# Shaping a helical minibinder against a DUF4332 domain-containing protein

A serine marked one edge of the site on this DUF4332 domain-containing protein, sitting where a loop ran into a helix and offering both its hydroxyl and its backbone for hydrogen bonding.

Target sequence: MSTITDIEGVGEVSAVKLRTAGVRTTEALLERGRTPQGRRELAKMTGFSEKVILEWVNRADMFRVRGIGSQYSDLLEAAGVDTVRELATRKAETLMESLAKANIEKNKVNKLPGLSRVKGWIQTAKTLRKGVEY

Starting minibinder: SSNMSDAERRELIKQILIRLFVAQAYTQEEYERRQGGPNAGDPATKDADAALQRLLAALEDTFARLKRLLD

The two are predicted to dock like this:
């Protein structure tokens, strides 16, 4: 079950507010928050800023990439990759170095992904249908 | 050669550690491939071998630069 608390920064209090607005899963968050209008509505309903809503929506969008879950999305964010669109632009070898650096500094995962996994993530990010409108 | 500042030494050591952790991840992927998995011989595995060789070359260059600075 892809619960809303799998997103870094969504704790118990935030999750209650999102659930009250009808957002119980990361998939629902992406569907409701993929457009600027949807994000404005969620912000109004929940009291969160549109900026915070977009950050969480980008995480939910990242979960669409096979093999990226909560821990690897946290690692990617620590390495400066906040969105699927940005992931699609990265070079695999350079990203590997950024992931290693981020994990040395922040200890986000027990085991770094291998190169073929990272290449697969980048390729998937390039081919996914547009998830988030900016 | 010149004396290396503490900040320069820490940065070089950090760069070595980054590359060692990347090399570890590549080595783990290669080990899993050699276990006879379905990915044996596919293009992604060959790319990983080439990337490992480029990483090792970069590490050798980093060590050469560190050695020159350390005397």
């Amino acid at each position: 079950m892809s619960t809303i608390t799998d997103i870094e920064g969504v704790g118990e209090v935030s999750a209650v507010k999102l659930r009250t607005a009808g957002v119980r899963t990361t998939e629902a968050l992406l569907e409701r928050g993929r457009t600027p209008q949807g994000r404005r509505e969620l912000a109004k309903m929940t009291g969160f800023s549109e900026k915070v809503i977009l950050e969480w929506v980008n995480r939910a969008d990242m979960f669409r990439v096979r093999g990226i879950g909560s821990q690897y999305s946290d690692l990617l964010e620590a390495a400066g990759v906040d969105t699927v669109r940005e992931l699609a632009t990265r070079k695999a070898e350079t990203l590997m170095e950024s992931l290693a650096k981020a994990n040395i500094e922040k200890n986000k995962v027990n085991k770094l992904p291998g190169l073929s996994r990272v290449k697969g993530w980048i390729q998937t990010a390039k081919t996914l249908r547009k998830g988030v409108e900016y | 050669s010149s004396n290396m500042s503490d900040a320069e030494r820490r940065e070089l050591i950090k760069q070595i550690l980054i590359r060692l952790f990347v090399a570890q991840a590549y080595t783990q992927e290669e080990y899993e491939r050699r276990q006879g998995g379905p990915n044996a011989g596919d293009p992604a595995t060959k790319d990983a071998d080439a990337a490992l060789q480029r990483l090792l070359a970069a590490l050798e260059d980093t060590f050469a630069r560190l050695k020159r600075l350390l005397d």

All structures and binding outcomes here were estimated by computation, and none was measured.

At the start, the binder's first helix laid Ile18, Phe21, Val22 and Tyr26 along the target helix spanning Met96 to Ile104, while binder Glu29 met that serine, Ser116. Throughout, residues numbered up to 71 are the binder's, and those from 93 onward are the target's. Each mutant was compared with the template, meaning the best design so far.

## 1. E29R

E29R was predicted to be harmful. Glu29 had rested against target Gly114, Leu115 and Ser116, hydrogen bonding to the Leu115 and Ser116 backbone and the serine hydroxyl. The mutant could not be placed reliably, but a positive charge probably suited the positive end of a helix poorly.

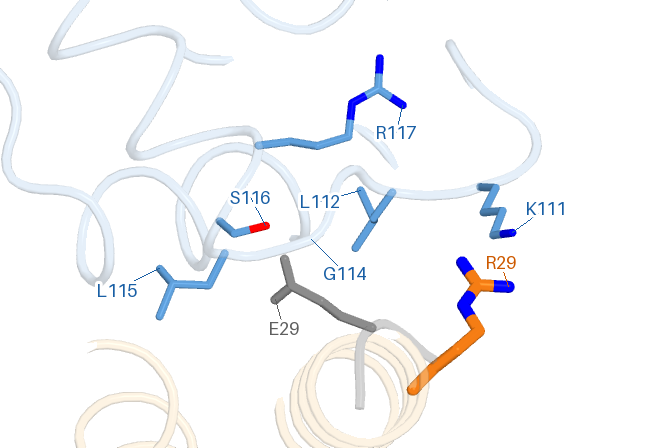
E29R laid onto the earlier pose near target Lys111, Leu115, Ser116 and Arg117, with the old side chain gray, the new one orange and target residues blue. Here and below, any dashes link polar atoms that lie close in one sampled model; the text counts only contacts that most of the models share.

## 2. R54N

R54N, on the second helix, left predicted affinity about the same and was not kept. Arg54 had formed a salt bridge with target Glu93, whereas asparagine found no lasting partner. The binder shifted, losing other salt bridges but gaining one between Glu29 and target Lys119, which may have compensated.

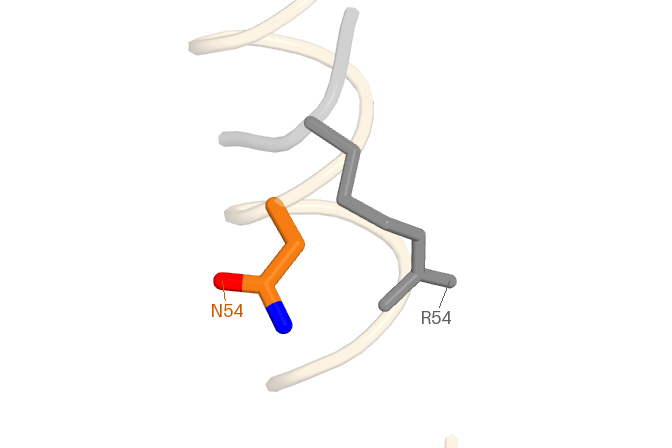
R54N, with the old binder laid onto the new pose and no target residue near enough to draw.

## 3. I18G

The calculation found I18G harmless, and the template stayed. Ile18 had leaned on target Glu97, Lys101 and Ile104; glycine only grazed Glu97 and Ala100. The binder resettled with Glu11 paired to target Lys101, perhaps offsetting the lost packing.

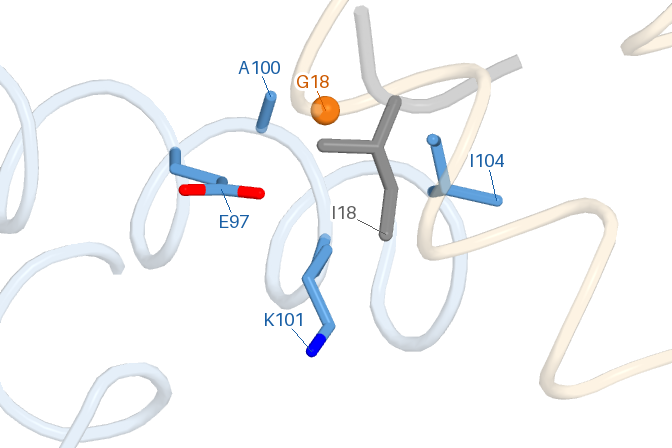
I18G beside target Glu97, Ala100, Lys101 and Ile104.

## 4. E29T

Predicted affinity decreased with E29T. No dependable binding arrangement emerged, though a short, neutral, branched side chain would plausibly struggle to reproduce glutamate's hydrogen bonds to target Leu115 and Ser116.

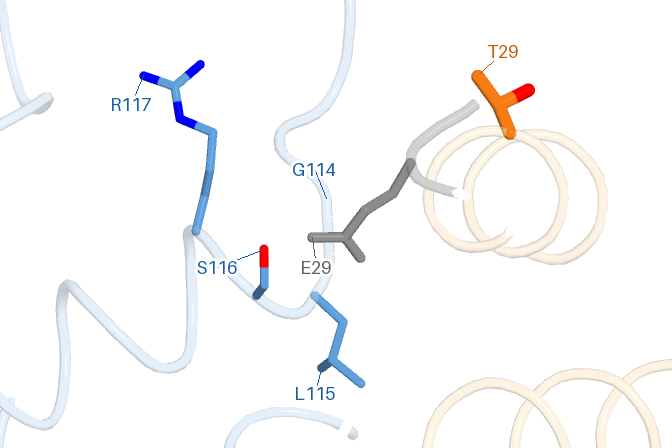
E29T superimposed on the earlier pose, by target Gly114, Leu115, Ser116 and Arg117.

## 5. L70Y

L70Y was favored by the calculation and became the template. Neither leucine nor tyrosine, near the end of the second helix, touched the target consistently at this stage, so the contacts did not explain the gain.

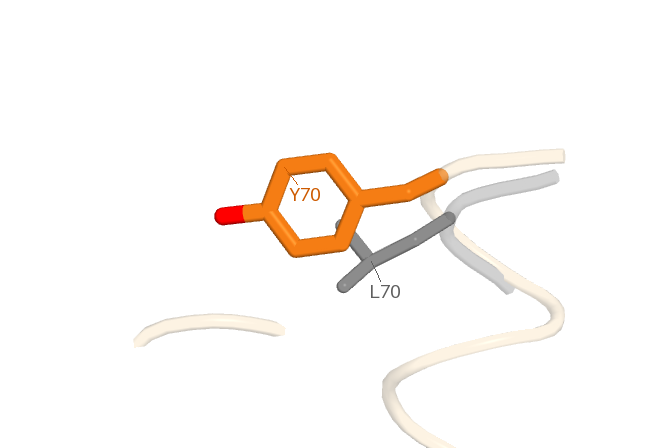
L70Y, with no target residue within drawing distance.

## 6. E29Q

E29Q made little difference to computed affinity and was not retained. Glutamine gave up the bonds to target Leu115 and Ser116 and hydrogen bonded to Lys119 instead. Having glutamate's length and a polar tip may have let it use this alternative comfortably.

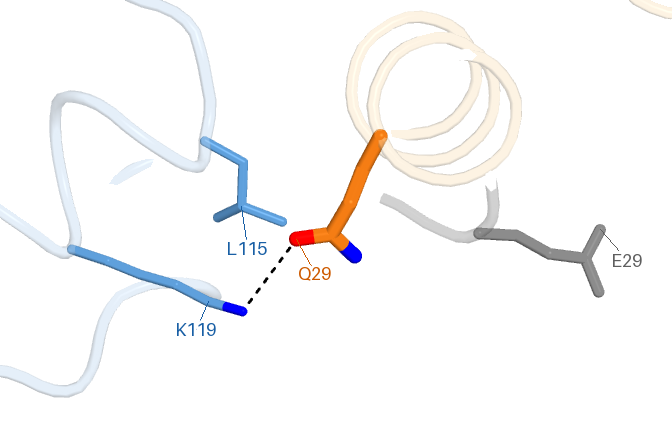
E29Q near target Leu115 and Lys119, with the old binder laid onto the new pose.

## 7. V22I

V22I was predicted to be helpful and joined L70Y in the template. Valine had touched target Met96 and Glu97, while isoleucine lay against Glu97 and Ala100. Next door, Phe21 gained contact with target Asn103, Asn110 and Lys111, suggesting that the extra carbon helped seat the neighbouring ring against the loop.

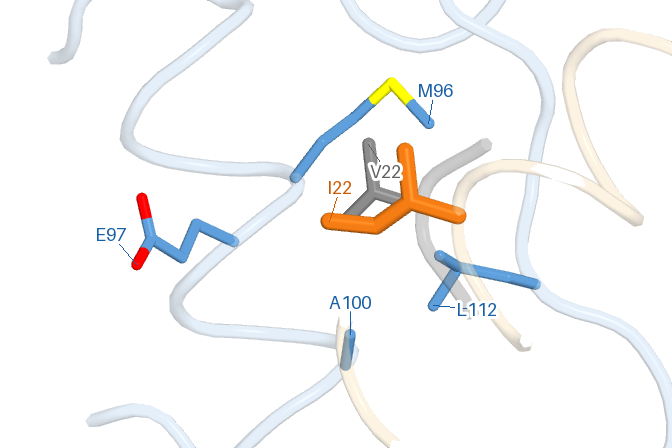
V22I among target Met96, Glu97, Ala100 and Leu112.

## 8. F21Y

F21Y came out neutral in the calculation, so phenylalanine stayed. Its ring had nestled among target Ala100, Asn103, Asn110, Lys111 and Leu112. Tyrosine kept Ala100 and Leu112, reached Met96 and hydrogen bonded to the Pro113 backbone, apparently an even trade for the lost packing.

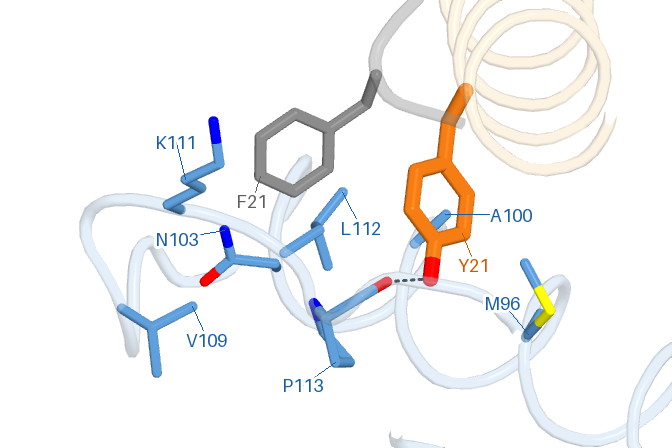
F21Y with target Met96, Ala100, Asn103, Leu112 and Pro113.

## 9. I18L

The calculation disfavored I18L. Leucine kept target Lys101 but exchanged Ala100 for Glu97, and Phe21 lost Asn103, Asn110 and Lys111. Since glycine had been tolerated, albeit in an earlier template, misplaced bulk seemed a likelier cause than a strict need for isoleucine.

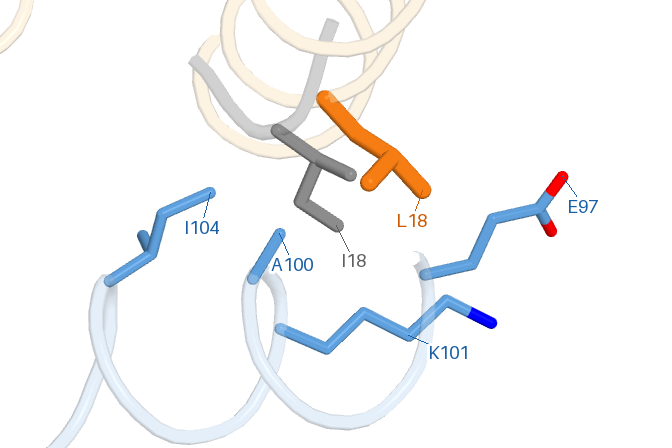
I18L beside target Glu97, Ala100, Lys101 and Ile104.

## 10. L17I

With L17I, predicted affinity decreased sharply. Both side chains touched target Ile104, but Phe21 again lost Asn103, Asn110 and Lys111. Branching nearer the backbone may have altered how the helix sat, although the contacts did not explain the size of the drop.

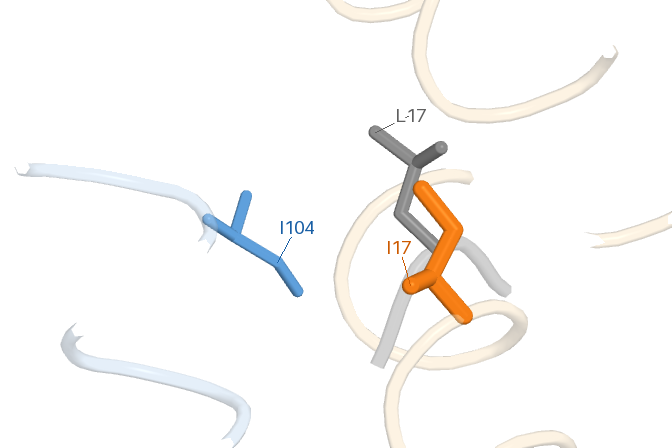
L17I next to target Ile104.

## 11. E29Y

E29Y was computed to be harmful. Tyrosine lay across target Leu115, Ser116 and Lys119, replacing glutamate's hydrogen bonds with a bond to Lys119. Glutamine had made a similar exchange without penalty, so the ring's bulk, or the accompanying loss of Phe21's loop contacts, may have been responsible.

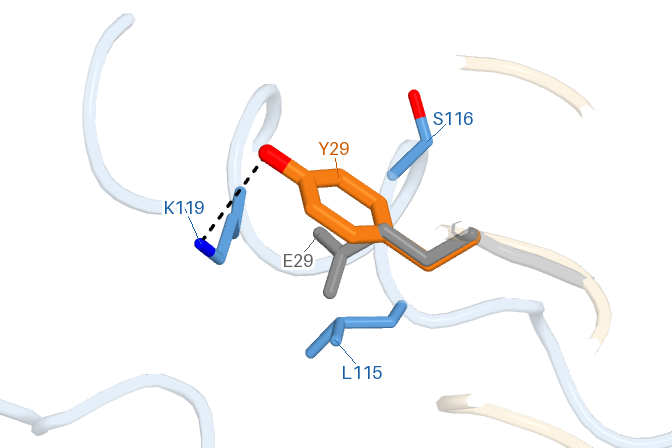
E29Y by target Leu115, Ser116 and Lys119, with the old binder aligned to the new pose.

## 12. E29N

E29N was strongly disfavored by the calculation. Asparagine touched only target Leu115 and made none of glutamate's hydrogen bonds, while Phe21 lost Asn110 and Lys111 and Ile22 lost Ala100. A carbon shorter than glutamine, this amide presumably could not reach a polar partner.

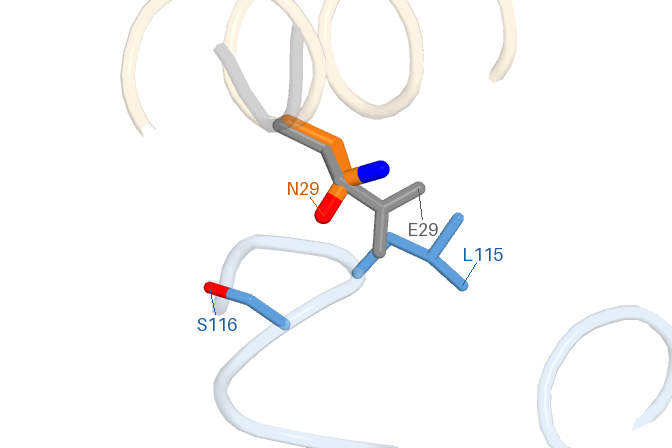
E29N by target Leu115 and Ser116, with the old binder overlaid on the new pose.

## 13. E29L

Modelled affinity fell with E29L. Leucine met target Leu115, but its hydrocarbon side chain could not accept the hydrogen bonds that glutamate had. The binder shifted and Phe21 lost contacts with the loop; hydrophobic contact at position 29 appeared to be a poor substitute.

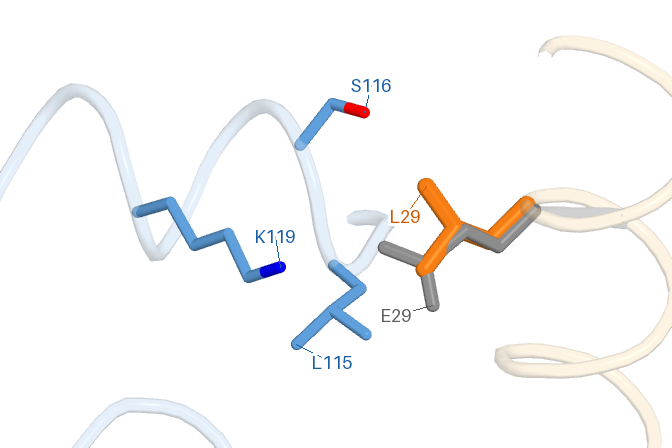
E29L near target Leu115, Ser116 and Lys119, with the old binder laid onto the new pose.

## 14. E29S

E29S was predicted to be harmful. Serine touched target Leu115, but its hydroxyl probably sat too close to the binder helix to replace glutamate's bonds. Phe21 and Ile22 gained contact with target Met96 as Phe21 lost Asn103, Asn110 and Lys111.

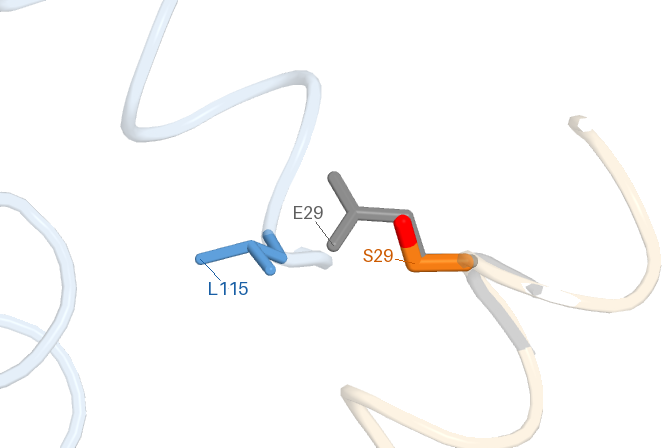
E29S beside target Leu115, with the old binder aligned to the new pose.

## 15. Q28R

Q28R increased predicted affinity and was carried into the template. Glutamine had only brushed target Lys111, whereas arginine lay against it despite their like charges. Contact between the long aliphatic stems may have outweighed a repulsion softened by solvent.

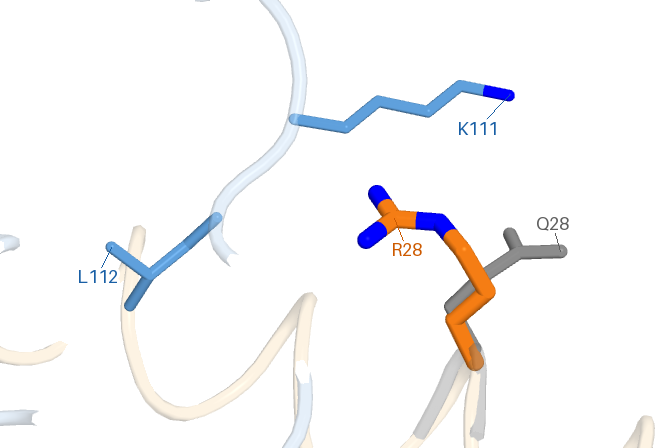
Q28R alongside target Lys111 and Leu112.

## 16. K67T

The calculation disfavored K67T. From the second helix, Lys67 had rested on target Ile104 and hydrogen bonded to its backbone and to Asn107. The shorter threonine made no lasting contact, and Tyr70, which by now engaged target Glu105, lost its packing and hydrogen bond there. Lysine's reach seemed to hold this end of the helix against the target.

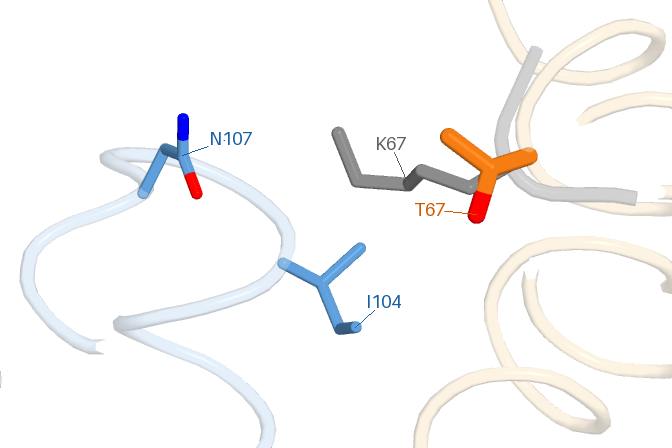
K67T with target Ile104 and Asn107.

## 17. Y26F

Y26F was predicted to be harmless, and the template kept tyrosine. Either ring sat against target Met96 and Leu115, implying that the aromatic surface mattered more than the hydroxyl.

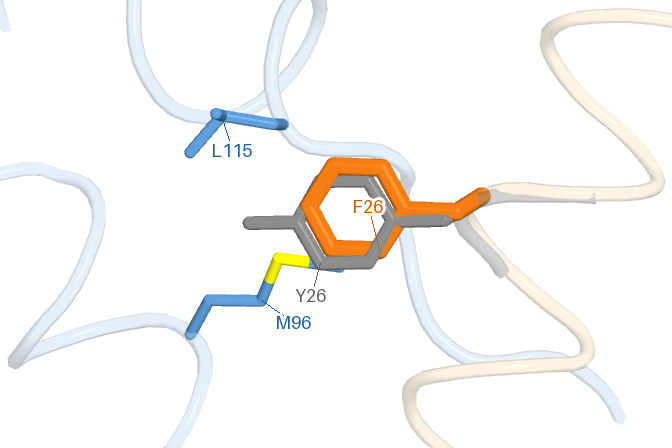
Y26F with target Met96 and Leu115.

## 18. E29D

Computed affinity decreased with E29D. Aspartate kept the charge, the contact with target Gly114 and the bond to the Ser116 side chain, but lost the backbone bonds to Leu115 and Ser116. A new bond from Arg28 to the target's Leu112 backbone did not make up the difference. Charge without reach was apparently insufficient.

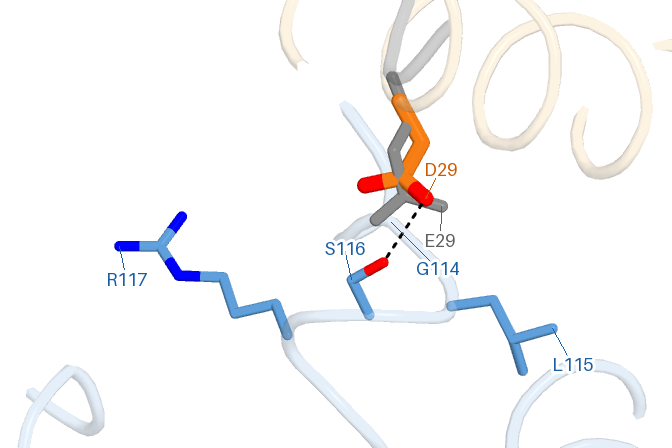
E29D near target Gly114, Leu115, Ser116 and Arg117.

## What the predictions favored

The best design combined V22I/Q28R/L70Y. Its predicted binding ranked far above that of the start, and its interface was modelled with confidence.

Final sequence: SSNMSDAERRELIKQILIRLFIAQAYTREEYERRQGGPNAGDPATKDADAALQRLLAALEDTFARLKRLYD

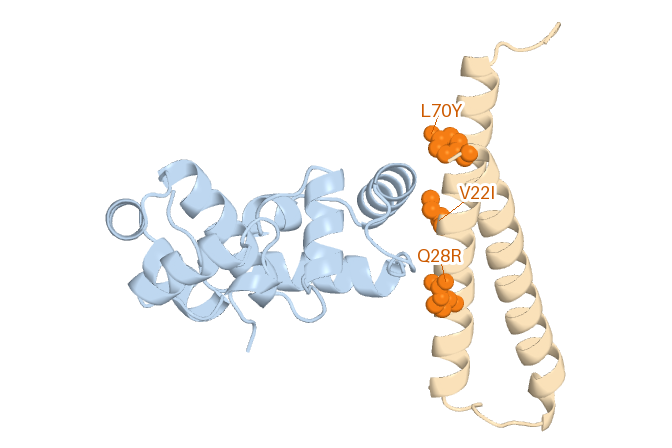
The whole final complex, with the target pale blue, the binder pale orange and the V22I/Q28R/L70Y side chains as orange spheres.

The predictions favored a long, polar side chain at binder position 29, with glutamate capping the target helix at Leu115 and Ser116. Only glutamine matched it; the shorter, hydrophobic, aromatic and positive replacements were all disfavored.

Along the first helix, they favored a closely fitted hydrophobic face: Leu17 on target Ile104, Ile22 on Glu97 and Ala100, an aromatic ring at 21 beside Leu112, and another at 26 against Met96 and Leu115. Phenylalanine and tyrosine served about equally at both aromatic positions. Branching mattered more, making L17I and I18L substitutions to avoid.

At the edges, the calculation preferred long side chains, with Arg28 along target Lys111, Tyr70 by Ile104 and Glu105, and Lys67 reaching Ile104 and Asn107. The Arg54 salt bridge appeared dispensable, whereas shortening Lys67 to threonine cost predicted affinity.